A nanobody on the helical face of a DUF6817 domain

The nanobody covered a mostly helical surface of a bacterial DUF6817 domain-containing protein, where a leucine-rich patch sits beside polar side chains and loops. The structures and binding effects described here were computed, and only experiments could confirm them.

Target: MEARPILSAASGPLTTLLHHLGAAGVTHSGRTLLEHLAGTAALLRQWGCSEHVAAAGMYHSIYGTNAFSFACQSPQLREEIVAAIGREAEHLVYLFAISHRPSAWLTAFHEGSVVSRLDGSRHPVTGEQLRELIAIECANLVEQGAVAGFVEALLKLPASHRQALISAEVHEGIIQLTEERTK

Starting nanobody: QVQLQESGGGLVQAGGSLRLSCAASERTSSILLMGWFRQGPGKEREFAAAITWSDGKTYYADSVKGRFTISRDNDKNTVYLQMNSLKPDDTAVYYCAALTLGRDEEYDDFYLRLYWGQGTQVTVSS

Predicted starting complex, target first:
Amino acid sequence: MEARPILSAASGPLTTLLHHLGAAGVTHSGRTLLEHLAGTAALLRQWGCSEHVAAAGMYHSIYGTNAFSFACQSPQLREEIVAAIGREAEHLVYLFAISHRPSAWLTAFHEGSVVSRLDGSRHPVTGEQLRELIAIECANLVEQGAVAGFVEALLKLPASHRQALISAEVHEGIIQLTEERTK
Amino acid sequence: QVQLQESGGGLVQAGGSLRLSCAASERTSSILLMGWFRQGPGKEREFAAAITWSDGKTYYADSVKGRFTISRDNDKNTVYLQMNSLKPDDTAVYYCAALTLGRDEEYDDFYLRLYWGQGTQVTVSS
Repeated sequence: MEARPILSAASGPLTTLLHHLGAAGVTHSGRTLLEHLAGTAALLRQWGCSEHVAAAGMYHSIYGTNAFSFACQSPQLREEIVAAIGREAEHLVYLFAISHRPSAWLTAFHEGSVVSRLDGSRHPVTGEQLRELIAIECANLVEQGAVAGFVEALLKLPASHRQALISAEVHEGIIQLTEERTK
Repeated sequence: QVQLQESGGGLVQAGGSLRLSCAASERTSSILLMGWFRQGPGKEREFAAAITWSDGKTYYADSVKGRFTISRDNDKNTVYLQMNSLKPDDTAVYYCAALTLGRDEEYDDFYLRLYWGQGTQVTVSS
């Protein structure tokens, strides 16, 4: 899979600007935004996740992570992203953006809903969606080498507890990559 | 919280020129790209031009290529749009847009924000 699904057909102002940004490349501290996003999507595919999960990984930061940045969450903006990656993927991106990561998802396994960190609203979720969100966060962190927190804690869980949160393929993929980086 | 301030709009005869400016006030986020969109009477907002901040590459809609030139001053977080050979069809409200990147240290992630100016009217009379 190519490193450029974020460069799919432009459907509005944001996707138009992202298309041009991808053509130029962005450089900071030795890594670019597009390399990180493409790498996140690539890990999810390598770990056996479906295409809508990989697409959500590619777009996981599009809505931002604080209340002010959600000025870009107008219905028009969300439909622009839906047109680019489909509703199922966009819904994961939306849930990812509104969540206090990862605690909102761990709580949601018991409550059946994600509580938005932005306004307290409740959003129904399935266990499968929660595992998908956790996989996306793992790919985000692992791609950056940021494994000392949540990823490390996840790997230390007993297998029975860990299996509720991530698939065997995701677990194996994380182990392989973290071993390569510590060599 | 980026504020975008456009200036330079106005009334001009066909064949004339105008130069638009847009200054961004943000200090805590990195600008990735700035650009201009326009919205003519009864039309959807459409892309006109953009410039990437890191390497200065420029992009234009086909309808403005060869007539419009976008440029930047990184030190002032300002973008300029030189509009030459203006046509009545160029009449529109021109909106500055900025795409910025921030880092969320709490989540070991980053975020994108798209900011818009209030718009500046360009009217090209025949």

Residues are numbered sequentially along each chain, not by an antibody scheme. Every mutation was in the nanobody, and each variant was built on and compared with the incumbent, the best design so far.

The first variant, Leu33Ile, changed a CDR1 residue that lay against target Leu17, His20 and Leu21. It came out ahead in the prediction and became the incumbent. Ile33 touched only Leu17 of these, while nanobody Leu99 gained target Leu18. Isoleucine branches nearer the backbone and may have let its neighbors settle better, though the contacts alone do not explain the gain.

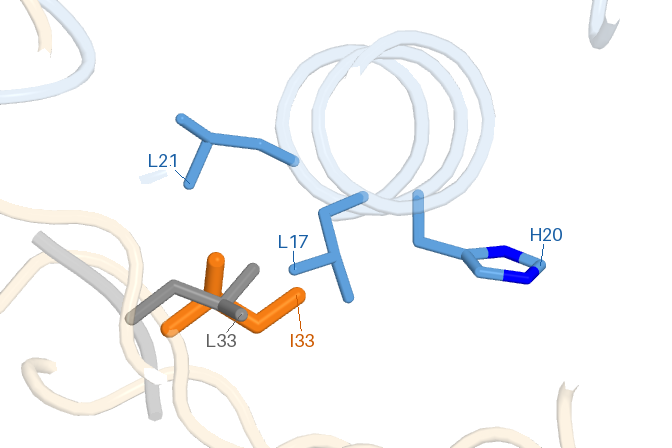
Leu33Ile beside target Leu17, His20 and Leu21, with the old side chain gray, the new one orange and target residues blue. Only one of the repeated predictions is pictured each time, with dashes for its possible hydrogen bonds; a bond that most other predictions lack is treated as absent in the text.

Leu99Pro and Tyr111Val altered CDR3, where Leu99 met target Leu14, Leu17 and Leu18, and Tyr111 covered Gly64. Predicted affinity decreased sharply, and the nanobody could not be placed reliably. Both replacements were smaller and may have left hydrophobic surface uncovered.

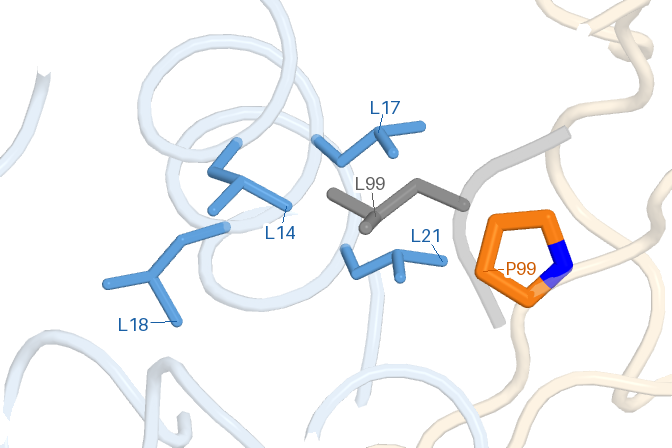
Leu99Pro with target Leu14, Leu17, Leu18 and Leu21.

Asp109Ser came with Arg113Asn. In CDR3, Asp109 formed a salt bridge with target Arg101, while Arg113 only grazed Ser69, Cys72 and Gln73. The variant fell far behind in the prediction, with no dependable binding mode. Serine cannot pair charges with arginine, a plausible cause, although neither mutation was tested alone.

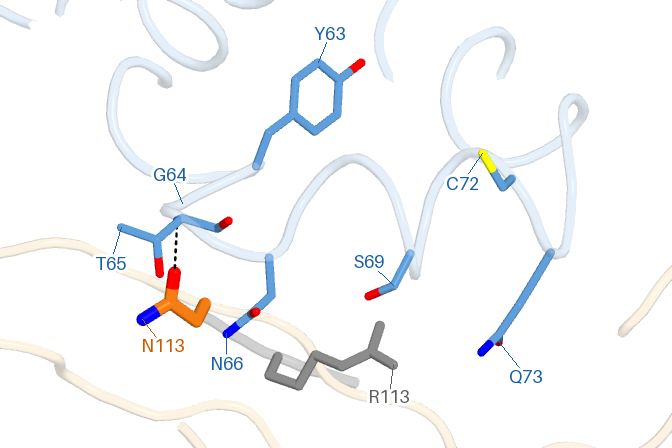
Arg113Asn near target Asn66, Ser69, Cys72 and Gln73.

Next were Phe110Leu and Leu114Tyr, also in CDR3. Phe110 rested on target Leu33 and hydrogen-bonded through its backbone to Ser61; Leu114 touched Pro13 and Leu14. The modelled interaction got much weaker and its geometry uncertain. Losing a ring at 110 or crowding one in at 114 could have been responsible.

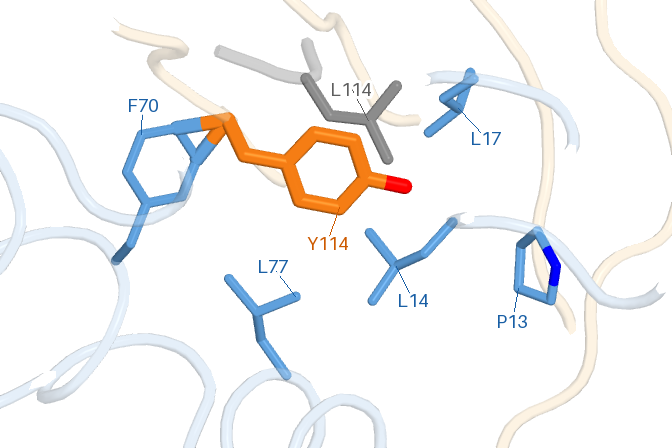
Leu114Tyr with target Pro13, Leu14 and Leu17.

Leu99Ile and Phe110Met revisited the residues on the target's leucine patch and its Leu33. The pair was predicted to destabilize the complex, and no convincing arrangement emerged. Both side chains remained hydrophobic, suggesting that shape mattered too.

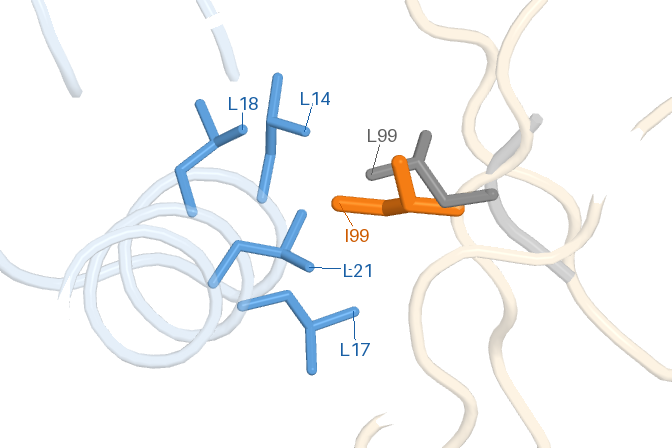
Leu99Ile with target Leu14, Leu17, Leu18 and Leu21.

Tyr107Leu and Asp109Tyr replaced CDR3 residues that met target Arg101, by side-chain packing and a salt bridge respectively. Predicted affinity dropped steeply, leaving the orientation unresolved. The arginine had again lost its acidic partner, which may have contributed.

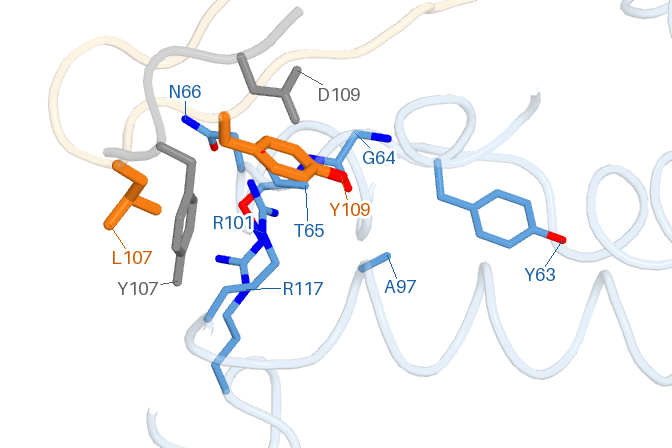
Asp109Tyr and Tyr107Leu, laid onto the earlier design's pose, near target Thr65, Asn66 and Arg101.

Ile33Leu restored the original residue beside target Leu17, and Tyr111Leu replaced the ring over Gly64. This variant came out far behind in the prediction and lacked a trustworthy pose. The reversion undid an earlier gain, and leucine may have covered the glycine less well than a flat ring.

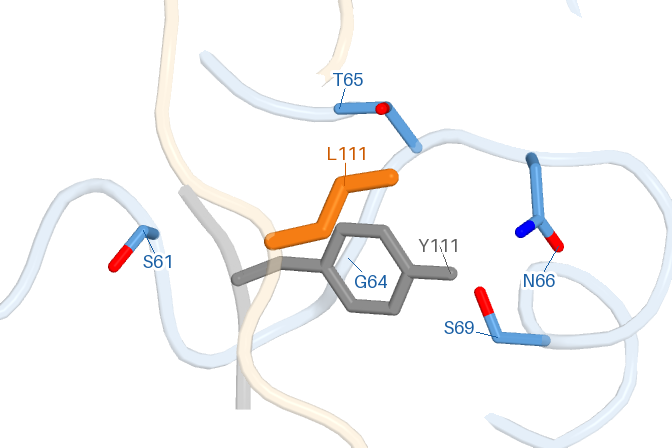
Tyr111Leu near target Ser61, Gly64 and Thr65.

Ile33Met and Ala97Leu both concerned target Leu17, which Ile33 touched and Ala97, at the base of CDR3, just brushed. The modelled interaction weakened greatly, with no clear docking position. Two longer side chains may have overcrowded the spot.

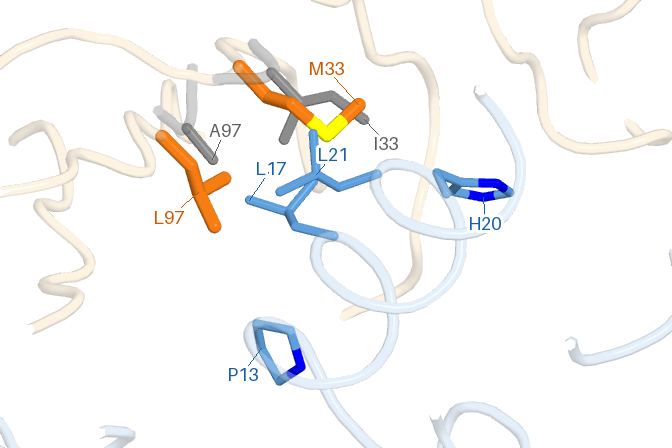
Ile33Met and Ala97Leu around target Pro13, Leu17, His20 and Leu21.

In CDR1, Leu32Val changed a contact with target Leu21 and Ser29; in CDR3, Leu112Ile changed one with Leu33 and Ile62. Predicted affinity was essentially unchanged, so the incumbent stayed. Val32 kept Leu21 and traded Ser29 for Gly30, while Ile112 added Leu18. Both sites apparently tolerated another aliphatic shape, unless opposing effects cancelled.

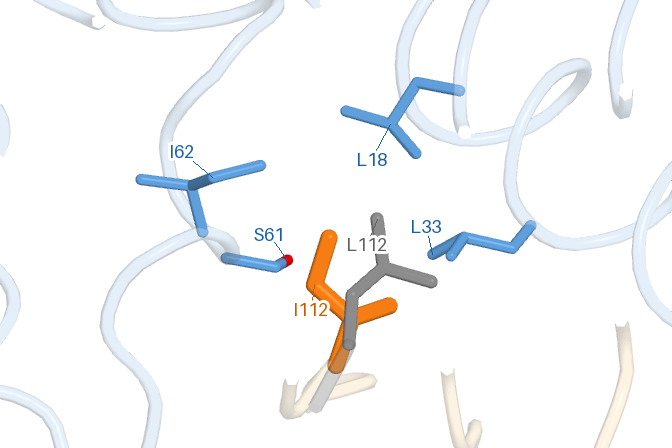
Leu112Ile with target Leu18, Leu33 and Ile62.

Leu32Thr and Tyr111Asn put small polar residues where leucine had met target Leu21 and Ser29, and tyrosine had covered Gly64. They were predicted to destabilize the complex severely, and the placement became unreliable. Either could have removed useful nonpolar contact.

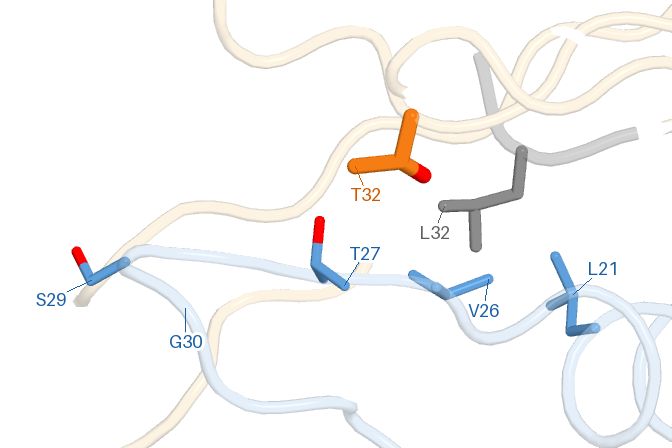
Leu32Thr near target Leu21, Ser29 and Gly30.

Ser54Glu was paired with Leu112Pro. Ser54, in CDR2, skimmed target Val26, Thr27 and His28, while Leu112 sat against Leu33 and Ile62. Predicted affinity increased greatly, making this the incumbent. Glu54 reached His28, and Pro112 kept leucine's partners. Nanobody Asp109 gained a hydrogen bond to target His36, and the backbone of Asp108 gained one to Asn140. Proline may have braced CDR3 and glutamate extended CDR2's reach, but their contributions could not be separated.

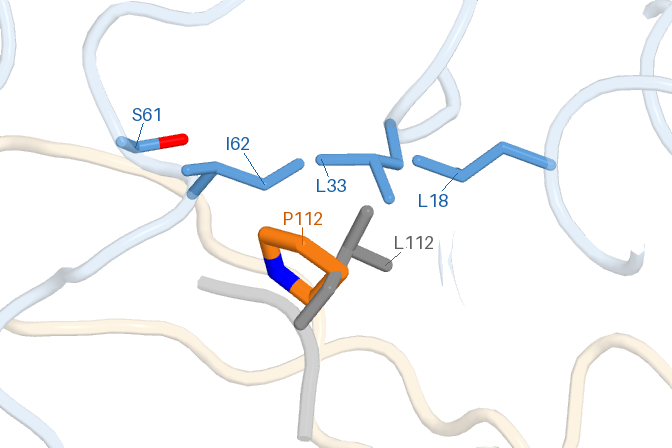
Leu112Pro with target Leu18, Leu33 and Ile62.

Tyr59Arg and Phe110Tyr followed. Tyr59, in CDR2, touched target His20, Ala23 and Ala24 and hydrogen-bonded to the Ala24 backbone. Phe110 now lay against His36 and Gln144, still with its backbone bond to Ser61. The modelled interaction got stronger, and both mutations joined the incumbent. Arg59 retained only His20, Tyr110 added Thr32 to the existing contacts, and nanobody Glu54 gained a hydrogen bond to Thr27 while losing its packing against His28. A hydroxyl-bearing ring may suit these polar neighbors, though either mutation could have supplied the gain.

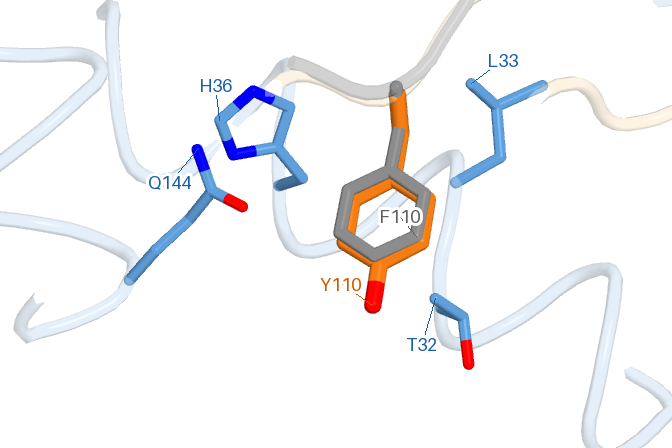
Phe110Tyr among target Thr32, Leu33, His36 and Gln144.

Glu54Arg and Asp104His replaced two acids. Glu54 hydrogen-bonded to target Thr27, Ser29 and the His28 backbone, and Asp104, in CDR3, to Thr65. The variant came out behind in the prediction. Arg54 merely touched Ser29 and His104 touched Thr65, with those hydrogen bonds gone. Carboxylates probably suited these hydroxyl-rich sites better.

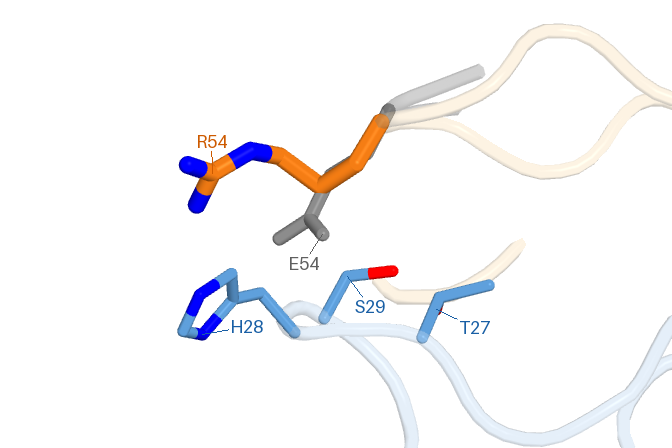
Glu54Arg beside target Thr27, His28 and Ser29.

Ile33Leu returned with Leu99Tyr. Ile33 was touching target Leu17 and His20, and Leu99 was touching Leu17 and Leu18. Predicted affinity fell a long way. Yet Leu33 regained target Leu21, and Tyr99 kept both leucines while hydrogen-bonding to the Leu14 backbone. The contacts do not explain the loss, though the reversion and a bulky ring may both have cost something.

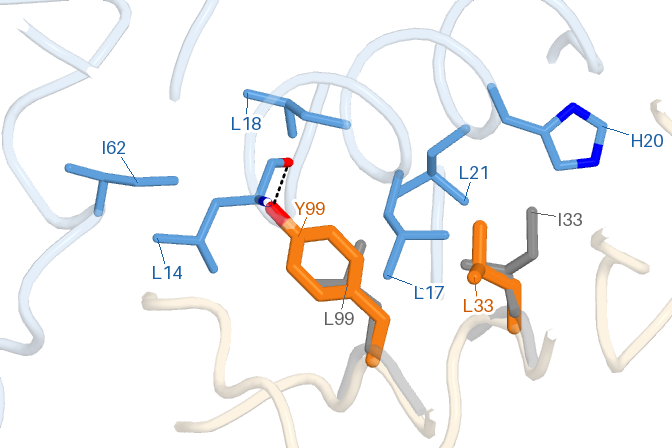
Leu99Tyr and Ile33Leu near target Leu14, Leu17, Leu18, His20 and Leu21.

Asp55Lys changed a CDR2 residue resting on target Thr27, while Leu99Phe changed the one on Leu17 and Leu18. The modelled interaction got weaker. Phe99 kept those contacts and Lys55 bonded to the Val26 backbone, but nanobody Glu54 lost its hydrogen bonds to Thr27 and Ser29, and Lys57 lost its bond to Ala24. Either the charge reversal or the larger ring may have displaced CDR2.

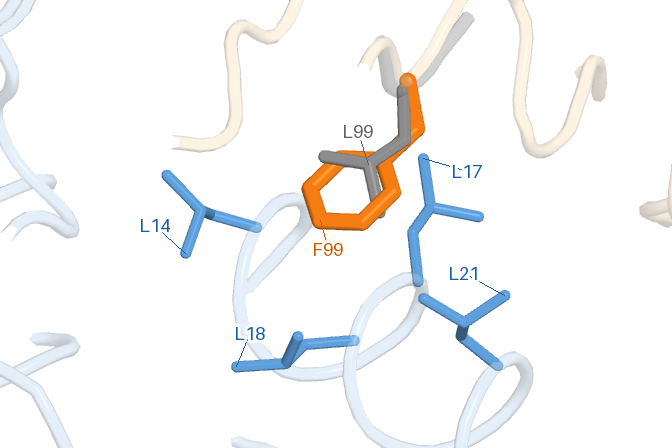
Leu99Phe with target Leu14, Leu17, Leu18 and Leu21.

Lys57Leu accompanied Leu114Met. Lys57, in CDR2, lay on target Ala24 and hydrogen-bonded to its backbone; Leu114 touched Pro13 and Leu14. Together they were predicted to destabilize the complex markedly. The nanobody shifted, Leu57 made no lasting contact, and Glu54 let go of target Thr27, although Met114 added Leu17. Leucine lacks lysine's hydrogen-bonding tip, so CDR2 may have lost an anchor.

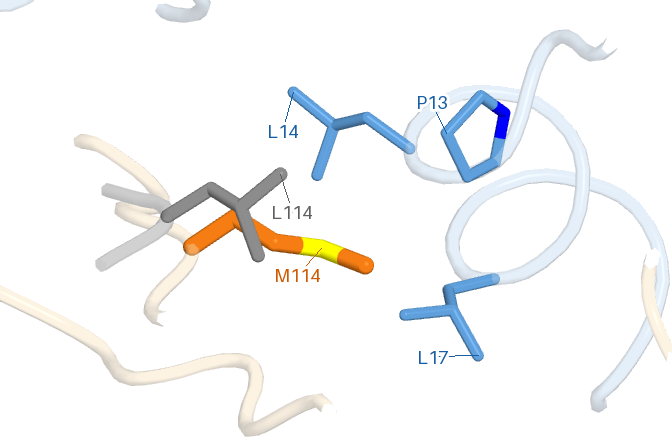
Leu114Met with target Pro13, Leu14 and Leu17.

The best design overall carried Leu33Ile, Ser54Glu, Tyr59Arg, Phe110Tyr and Leu112Pro. It came out far ahead of the start in the prediction, with a confidently modelled interface.

Final nanobody: QVQLQESGGGLVQAGGSLRLSCAASERTSSILIMGWFRQGPGKEREFAAAITWEDGKTRYADSVKGRFTISRDNDKNTVYLQMNSLKPDDTAVYYCAALTLGRDEEYDDYYPRLYWGQGTQVTVSS

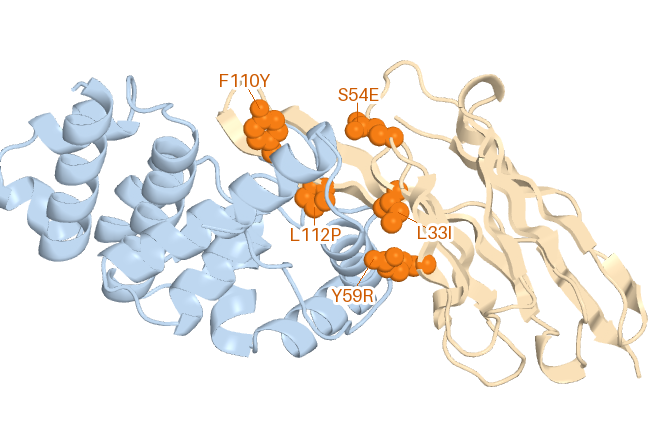
The final complex, with the target pale blue, the nanobody pale orange and side chains that differ from the start as orange spheres.

For this target, the predictions favor closely fitted hydrophobic side chains over Pro13, Leu14, Leu17, Leu18 and Leu21. The nanobody supplied Ile33 and leucines at 32, 99 and 114, supported by framework Phe37, Phe47 and Trp116. In CDR3 they favor aromatic rings at 110 and 111, proline at 112 against target Leu33 and Ile62, and Asp109 facing target Arg101, His36 and His60. Around the edge they favor polar partners: Glu54 for target Thr27 and Ser29, Lys57 for the Ala24 backbone, Arg59 beside His20, and Asp104 for Thr65.

The predictions argue against replacing Leu99 or Tyr111, removing the ring at 110, or giving up the charged residues at 54, 55, 57, 104 and 109. Apart from isoleucine over leucine at 33, these preferences came from paired mutations and remain inferences about the individual positions.